# Mutating a minibinder against a DUF421 protein

The target is a DUF421 domain-containing protein from a Clostridiaceae bacterium.

Target sequence: MNLERDVDRWVLQELVTYYFGLGSENMEFNVSTDHCGNLTIHASGKIPFIDELPLDELRRSLNNGRAAEVELYYGQLAEVQQGEVNLQLLGDLIDWGKVTIANDVLYISVFRNNNL

Starting binder: DKDGKELNIKIKNSDVKALKKKLKENGVLELYLKAKEAEKEDEEEAEELSEILEEKLEKIQEDFKKKGISKEQFIVIAQVLLRFSPELLNQ

In silico complex, binder last:
Amino acid sequence: MNLERDVDRWVLQELVTYYFGLGSENMEFNVSTDHCGNLTIHASGKIPFIDELPLDELRRSLNNGRAAEVELYYGQLAEVQQGEVNLQLLGDLIDWGKVTIANDVLYISVFRNNNL
Amino acid sequence: DKDGKELNIKIKNSDVKALKKKLKENGVLELYLKAKEAEKEDEEEAEELSEILEEKLEKIQEDFKKKGISKEQFIVIAQVLLRFSPELLNQ
Repeated sequence: MNLERDVDRWVLQELVTYYFGLGSENMEFNVSTDHCGNLTIHASGKIPFIDELPLDELRRSLNNGRAAEVELYYGQLAEVQQGEVNLQLLGDLIDWGKVTIANDVLYISVFRNNNL
Repeated sequence: DKDGKELNIKIKNSDVKALKKKLKENGVLELYLKAKEAEKEDEEEAEELSEILEEKLEKIQEDFKKKGISKEQFIVIAQVLLRFSPELLNQ
């Protein structure tokens, strides 16, 4: 098991949920930690209707800042968002995210400092 | 840990479709929704349903292990599909 922290798995789960909710049928996640334990995830997946994706809102959601209380209540918060596509929960768990699009593939990279 | 670890998780259309099919065939999506409703008022029923759910998921996970799907990948895909149970049942 390479995901030692529950929060690292939660970040991955929210990313996968986002891609799945957008209708992606093939997605790839490279999950890495550095020598200090900081989390980086590079996600990619082909998205139907990618031209309708609100990129500015997506980037804003990923960069709206961590909410420390989310780690405490993650399970309850995740159930409230059942079946919905939004990045609020993911953005609350990470320090920043970057979004690029190429050839209908949505690339999202997220970073979390686990030493704060 | 401190060594700088990397884990690559590929979630393929075929794996998602196969797991979705298994979850539907075994009544797991319906069972999950029933367990969530029971959590509101009947914790004994919710616990019983959750135990049945875990048993079914373990059997399905063993099938996916034979296909080379790690436990971590299985857990992630399954949790995502379960969060979309209402939508998947209405397809």

All structures and binding changes here are computed by a model that predicts and rates each variant's interface; none is measured.

## The binder's N-terminus and first strand

What does K2→H do to a loop residue that rests against the target's H35? The variant ranks about the same as the starting design and is set aside. Histidine only grazes H35, so close contact there seems to count for little.

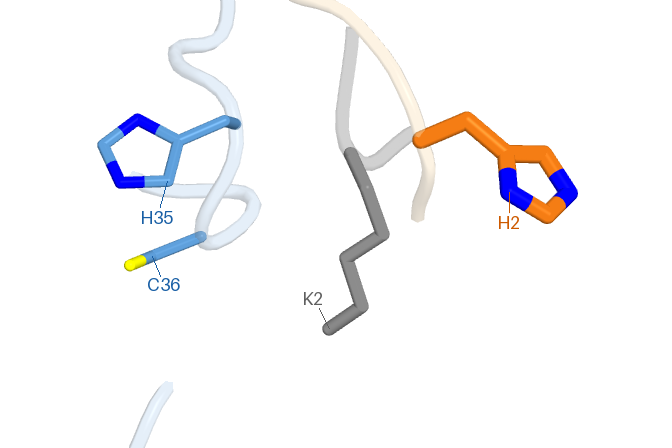
K2→H near the target's H35 and C36, with the old side chain in gray, the new one in orange and target residues in blue. Each close-up shows one of several predicted models, with close polar atoms joined by dashes; the text follows the consensus of the predictions, so the two can differ.

How does I11→V fare, when this strand residue touches the target's V16, M27 and F29 and makes a backbone hydrogen bond to M27? Predicted binding is essentially unchanged, and the start remains the current lead. Valine, one carbon smaller, gives up V16 but keeps the rest, which is apparently enough.

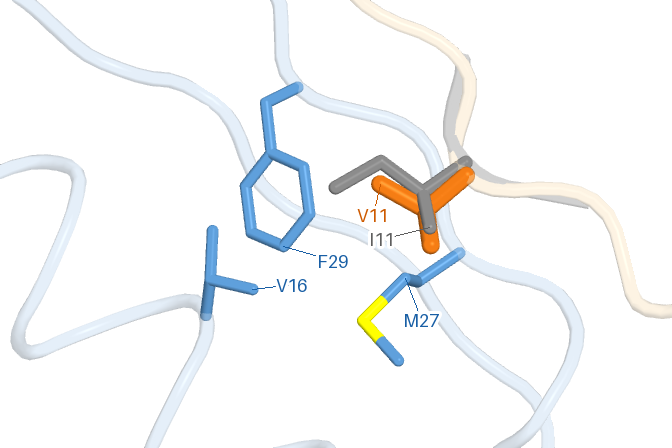
I11→V beside the target's V16, M27 and F29.

## Around the target's G83 and hydrophobic patch

What happens with E87→L, in the binder's fourth helix, where the glutamate lies against the target's G83? The ranking holds level, so the mutation is dropped. Leucine only brushes G83, and a glycine offers little for a greasy side chain to grip.

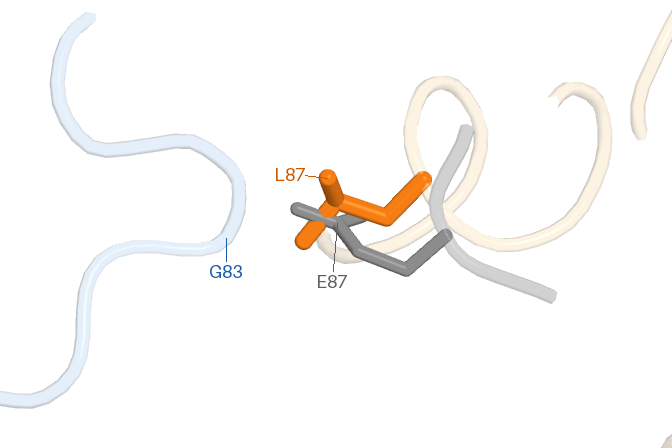
E87→L next to the target's G83.

And I11→K, which puts a charge against the target's V16, M27 and F29? It ranks far worse and is discarded. The model can no longer place the binder with confidence. Burying lysine's charge among nonpolar side chains is the likely cost, one that valine does not pay.

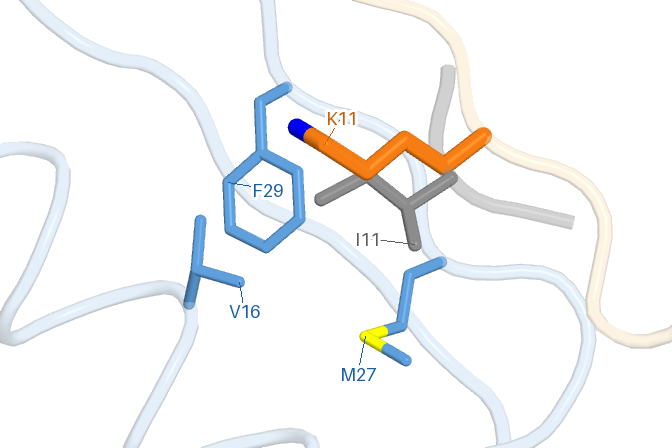
I11→K with the target's V16, M27 and F29.

## The rim and the fourth helix

What comes of K36→L, which removes a salt bridge between the binder's second helix and the target's E79? It performs on par with the current lead in silico and is not kept. Leucine makes only glancing contact with the target's E79 and Q82. The bridge looks dispensable, as exposed charge pairs often are.

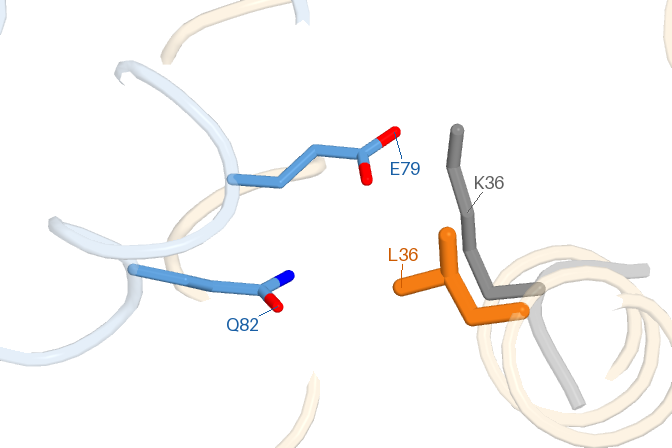
K36→L near the target's E79 and Q82.

Does K2→N, another replacement for the lysine beside the target's H35, change the picture? The ranking stays put, and so does the current lead. Asparagine makes no lasting contact with the target, further evidence that this position contributes little.

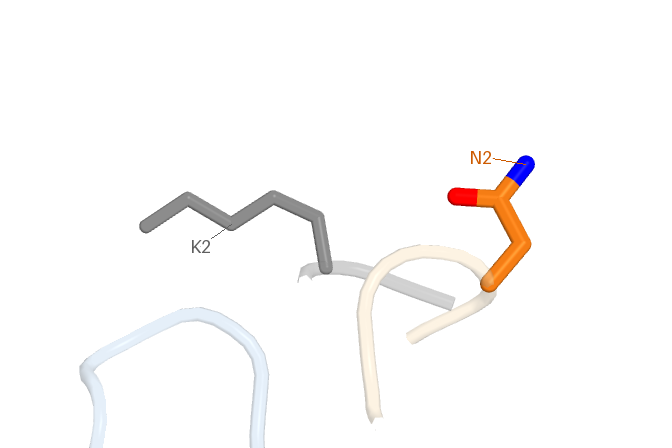
K2→N, with the old binder overlaid on the new pose and no target residue close enough to draw.

What about F84→Q, which replaces a fourth-helix ring nestled against the target's T17, F20, G21 and G83? Predicted binding is about the same, and phenylalanine stays. Glutamine only skims F20 and G83. The binder's V76 picks up the target's L12, but the contacts do not really explain why losing the ring costs so little.

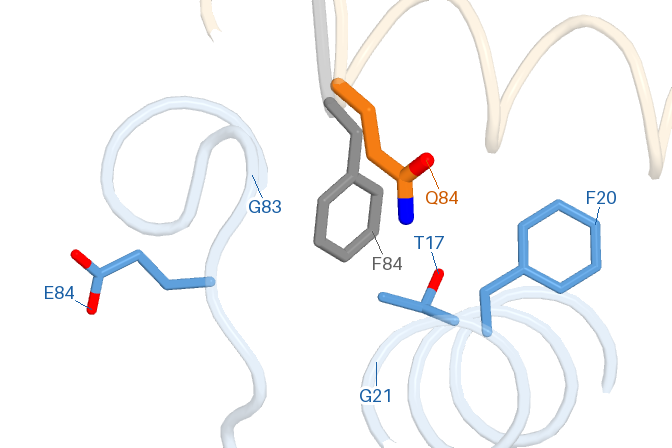
F84→Q among the target's T17, F20, G21, G83 and E84.

## Facing the target's Q82 loop and M27 strand

What does P86→K do in the fourth helix, where proline is only just in touch with the target's Q82? This variant is predicted to bind more tightly and becomes the current lead. Lysine lies against Q82 and hydrogen-bonds to it through its backbone. The binder's L82 also gains a backbone bond to Q82, and its R83 meets the target's Q81. Proline has no backbone NH to donate, so the gain may owe as much to removing proline as to adding lysine.

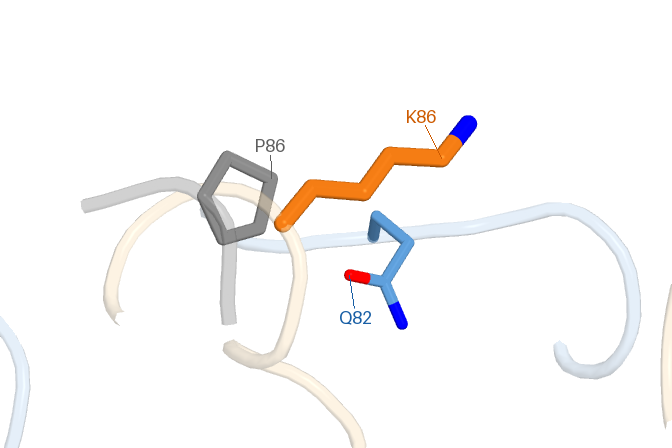
P86→K beside the target's Q82.

How does I11→V play out with K86 in place, now that isoleucine touches the target's M27 and F29 but not V16? It outperforms the current lead in silico and is carried forward. Valine keeps its contact and backbone bond with M27, while the binder's F84 gains contact with the target's E84. The smaller residue may let the binder settle differently, though the contacts leave the cause open. A mutation that is neutral in one design can matter in another.

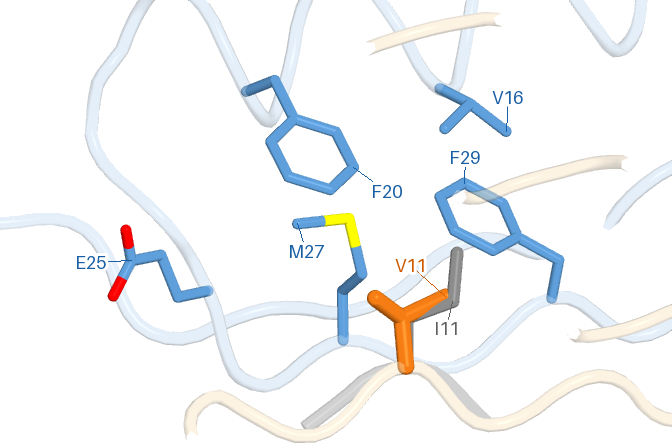
I11→V with the target's V16, F20, E25, M27 and F29.

What follows from V80→Y, where the fourth-helix valine sits against the target's V16 and F20? The variant ranks worse, so valine stays. Tyrosine retains F20 but loses V16, and backbone hydrogen bonds vanish between the binder's N13 and the target's N26, and between the binder's S85 and the target's Q82. The ring is probably too bulky for this spot.

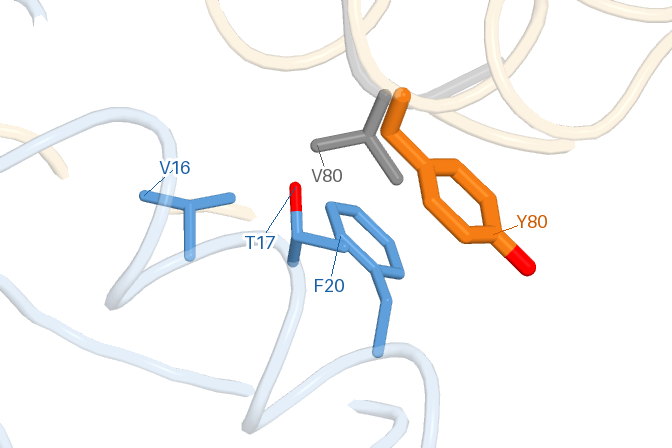
V80→Y against the target's V16, T17 and F20.

Does S85→T make a difference, given that this serine's backbone hydrogen-bonds to the target's Q82? Predicted binding weakens, and the mutation is left behind. Threonine loses the bond and only grazes Q82, and the binder's neighboring K86 loses its bond to Q82 as well. Threonine's extra methyl, branching close to the backbone, may disturb the local shape these bonds need.

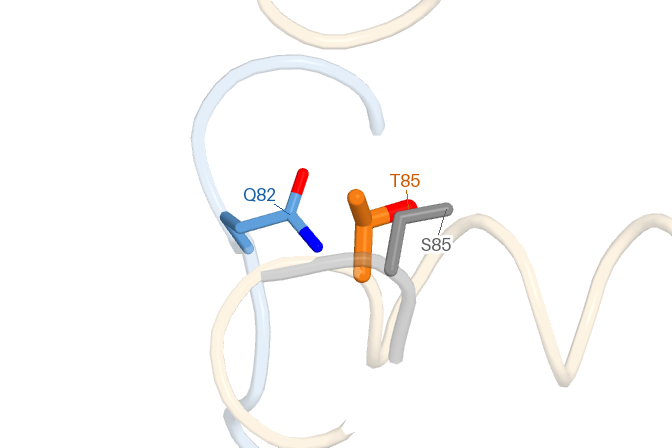
S85→T next to the target's Q82.

## Along the paired strands

What is the effect of K12→N, in a binder loop that lightly touches the target's E25 and N26? It underperforms the current lead in silico and is not adopted. Asparagine has the same faint contacts, while the binder's F84 loses the target's E84. Lysine's charge may suit the nearby E25, but the contacts give no clear explanation.

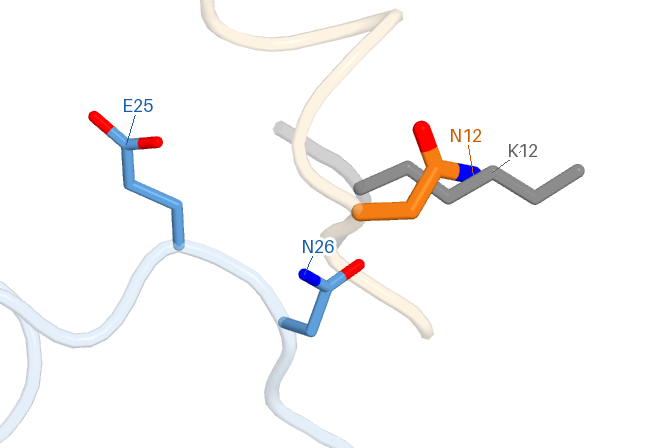
K12→N near the target's E25 and N26.

What does I9→E bring to a strand position whose backbone pairs with the target's F29? The variant is predicted to bind far more weakly and is dropped. The binder shifts, and glutamate instead touches the target's M1 and hydrogen-bonds to its backbone. The pairing with F29 is gone, as are the links from the binder's K5 to the target's T33 and from the binder's E6 to the target's N30. Isoleucine favors strands, and a charged replacement plausibly unsettles the whole pairing.

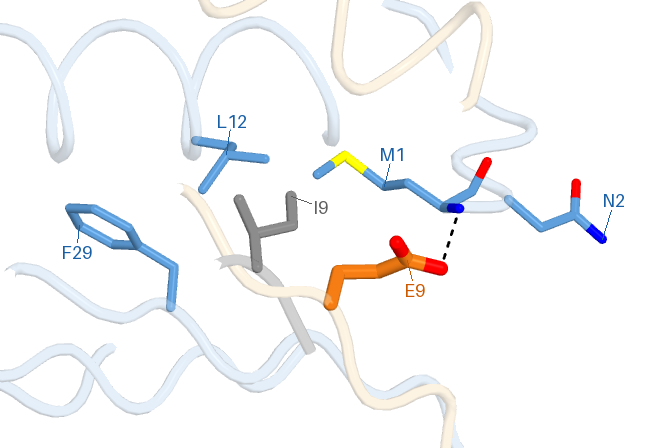
I9→E with the target's M1, N2, L12 and F29.

And K5→G, at a strand residue whose contact in the current lead is a backbone hydrogen bond to the target's T33? It ranks better and takes over as the current lead. Glycine keeps that bond and adds further hydrogen bonding from its backbone to T33, although the binder's R83 and F84 shed some contacts. Glycine's flexibility may let this end of the strand fit more closely.

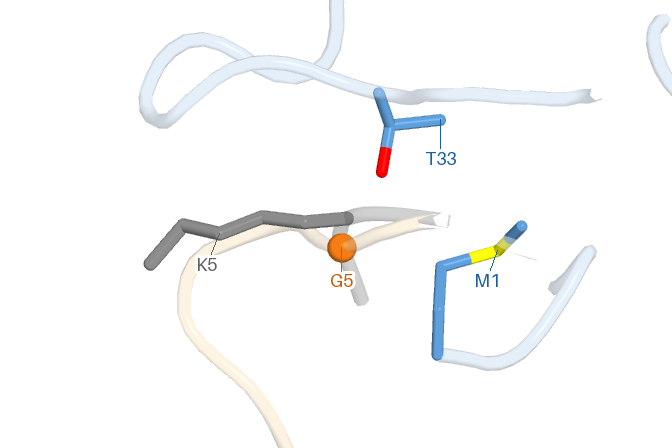
K5→G beside the target's M1 and T33.

## The target's F20 and the binder's N-terminus

How does V80→Y fare alongside G5, with valine still touching the target's V16 and F20? This time it ranks far worse, and valine is again retained. Tyrosine contacts F20 but not V16. The binder's V11 now reaches F20, but its L81 and F84 lose that residue, and its N13 again loses the bond to the target's N26. Crowding by the larger ring fits both attempts.

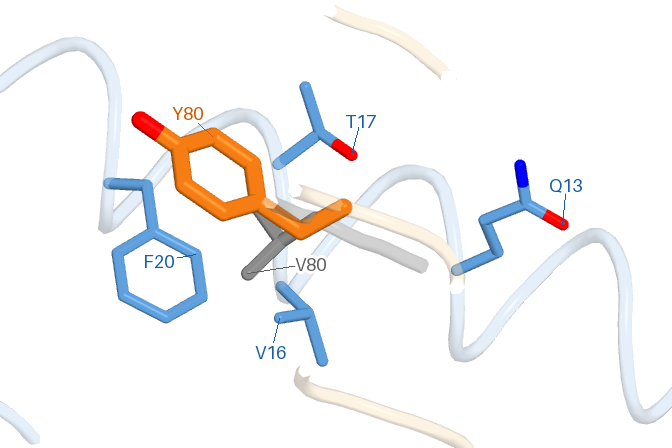
V80→Y among the target's Q13, V16, T17 and F20.

What does D1→S do, given that the binder's aspartate sits near the target's similarly charged E4? The two designs rank about equally, so the current lead stands. Serine has no persistent contact with the target. Any repulsion at this loose end is probably too weak to matter.

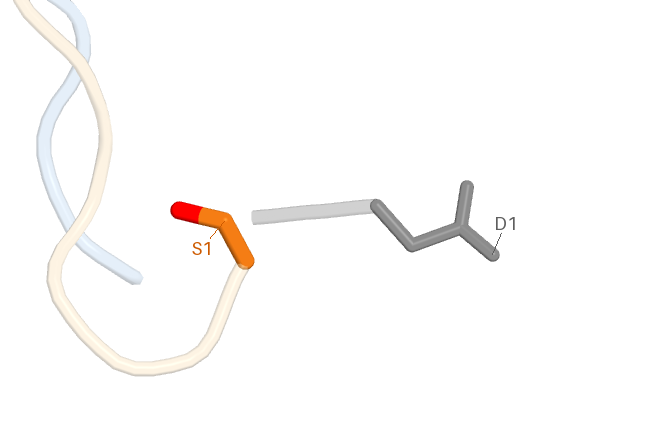
D1→S, with the old binder overlaid on the new pose and no target residue close enough to draw.

## What the target wants

The best design combines P86→K, I11→V and K5→G. It ranks far better than the start, and its predicted interface is confident.

Final binder: DKDGGELNIKVKNSDVKALKKKLKENGVLELYLKAKEAEKEDEEEAEELSEILEEKLEKIQEDFKKKGISKEQFIVIAQVLLRFSKELLNQ

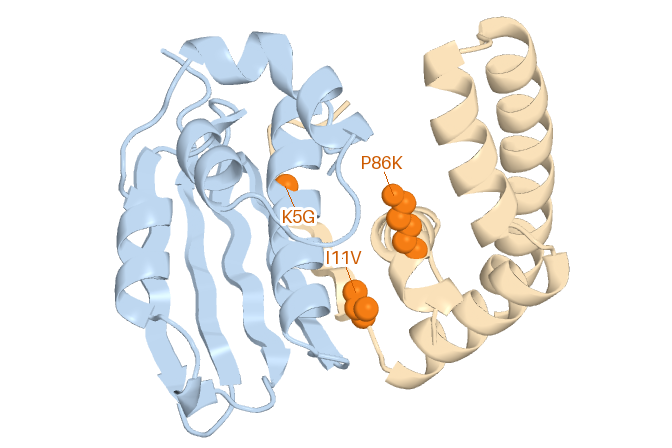
The whole final complex, with the target in pale blue, the binder in pale orange and side chains that differ from the start as orange spheres.

The predictions favor a binder strand that pairs backbone to backbone with the target: binder positions 5, 7, 9, 11 and 13 meet the target's T33, V31, F29, M27 and E25, respectively. They favor glycine at 5, isoleucine at 9, a compact hydrophobic residue such as valine at 11, and lysine over asparagine at 12. Avoid charges at 9 and 11, where those tried rank far worse.

The binder's fourth helix carries the other half of the modelled interface. Its V76, V80, L81 and F84 cover the target's patch around V16 and F20, while its R83 forms a salt bridge with the target's E14. Position 80 appears to need a small nonpolar side chain, so avoid tyrosine there. Backbone hydrogen bonds to the target's Q82 also look worth protecting, with serine preferred to threonine at binder position 85 and lysine to proline at 86.

The mutations tried at binder positions 1, 2, 36, 84 and 87 leave predicted binding about the same, so even a residue that looks well placed may have room to vary.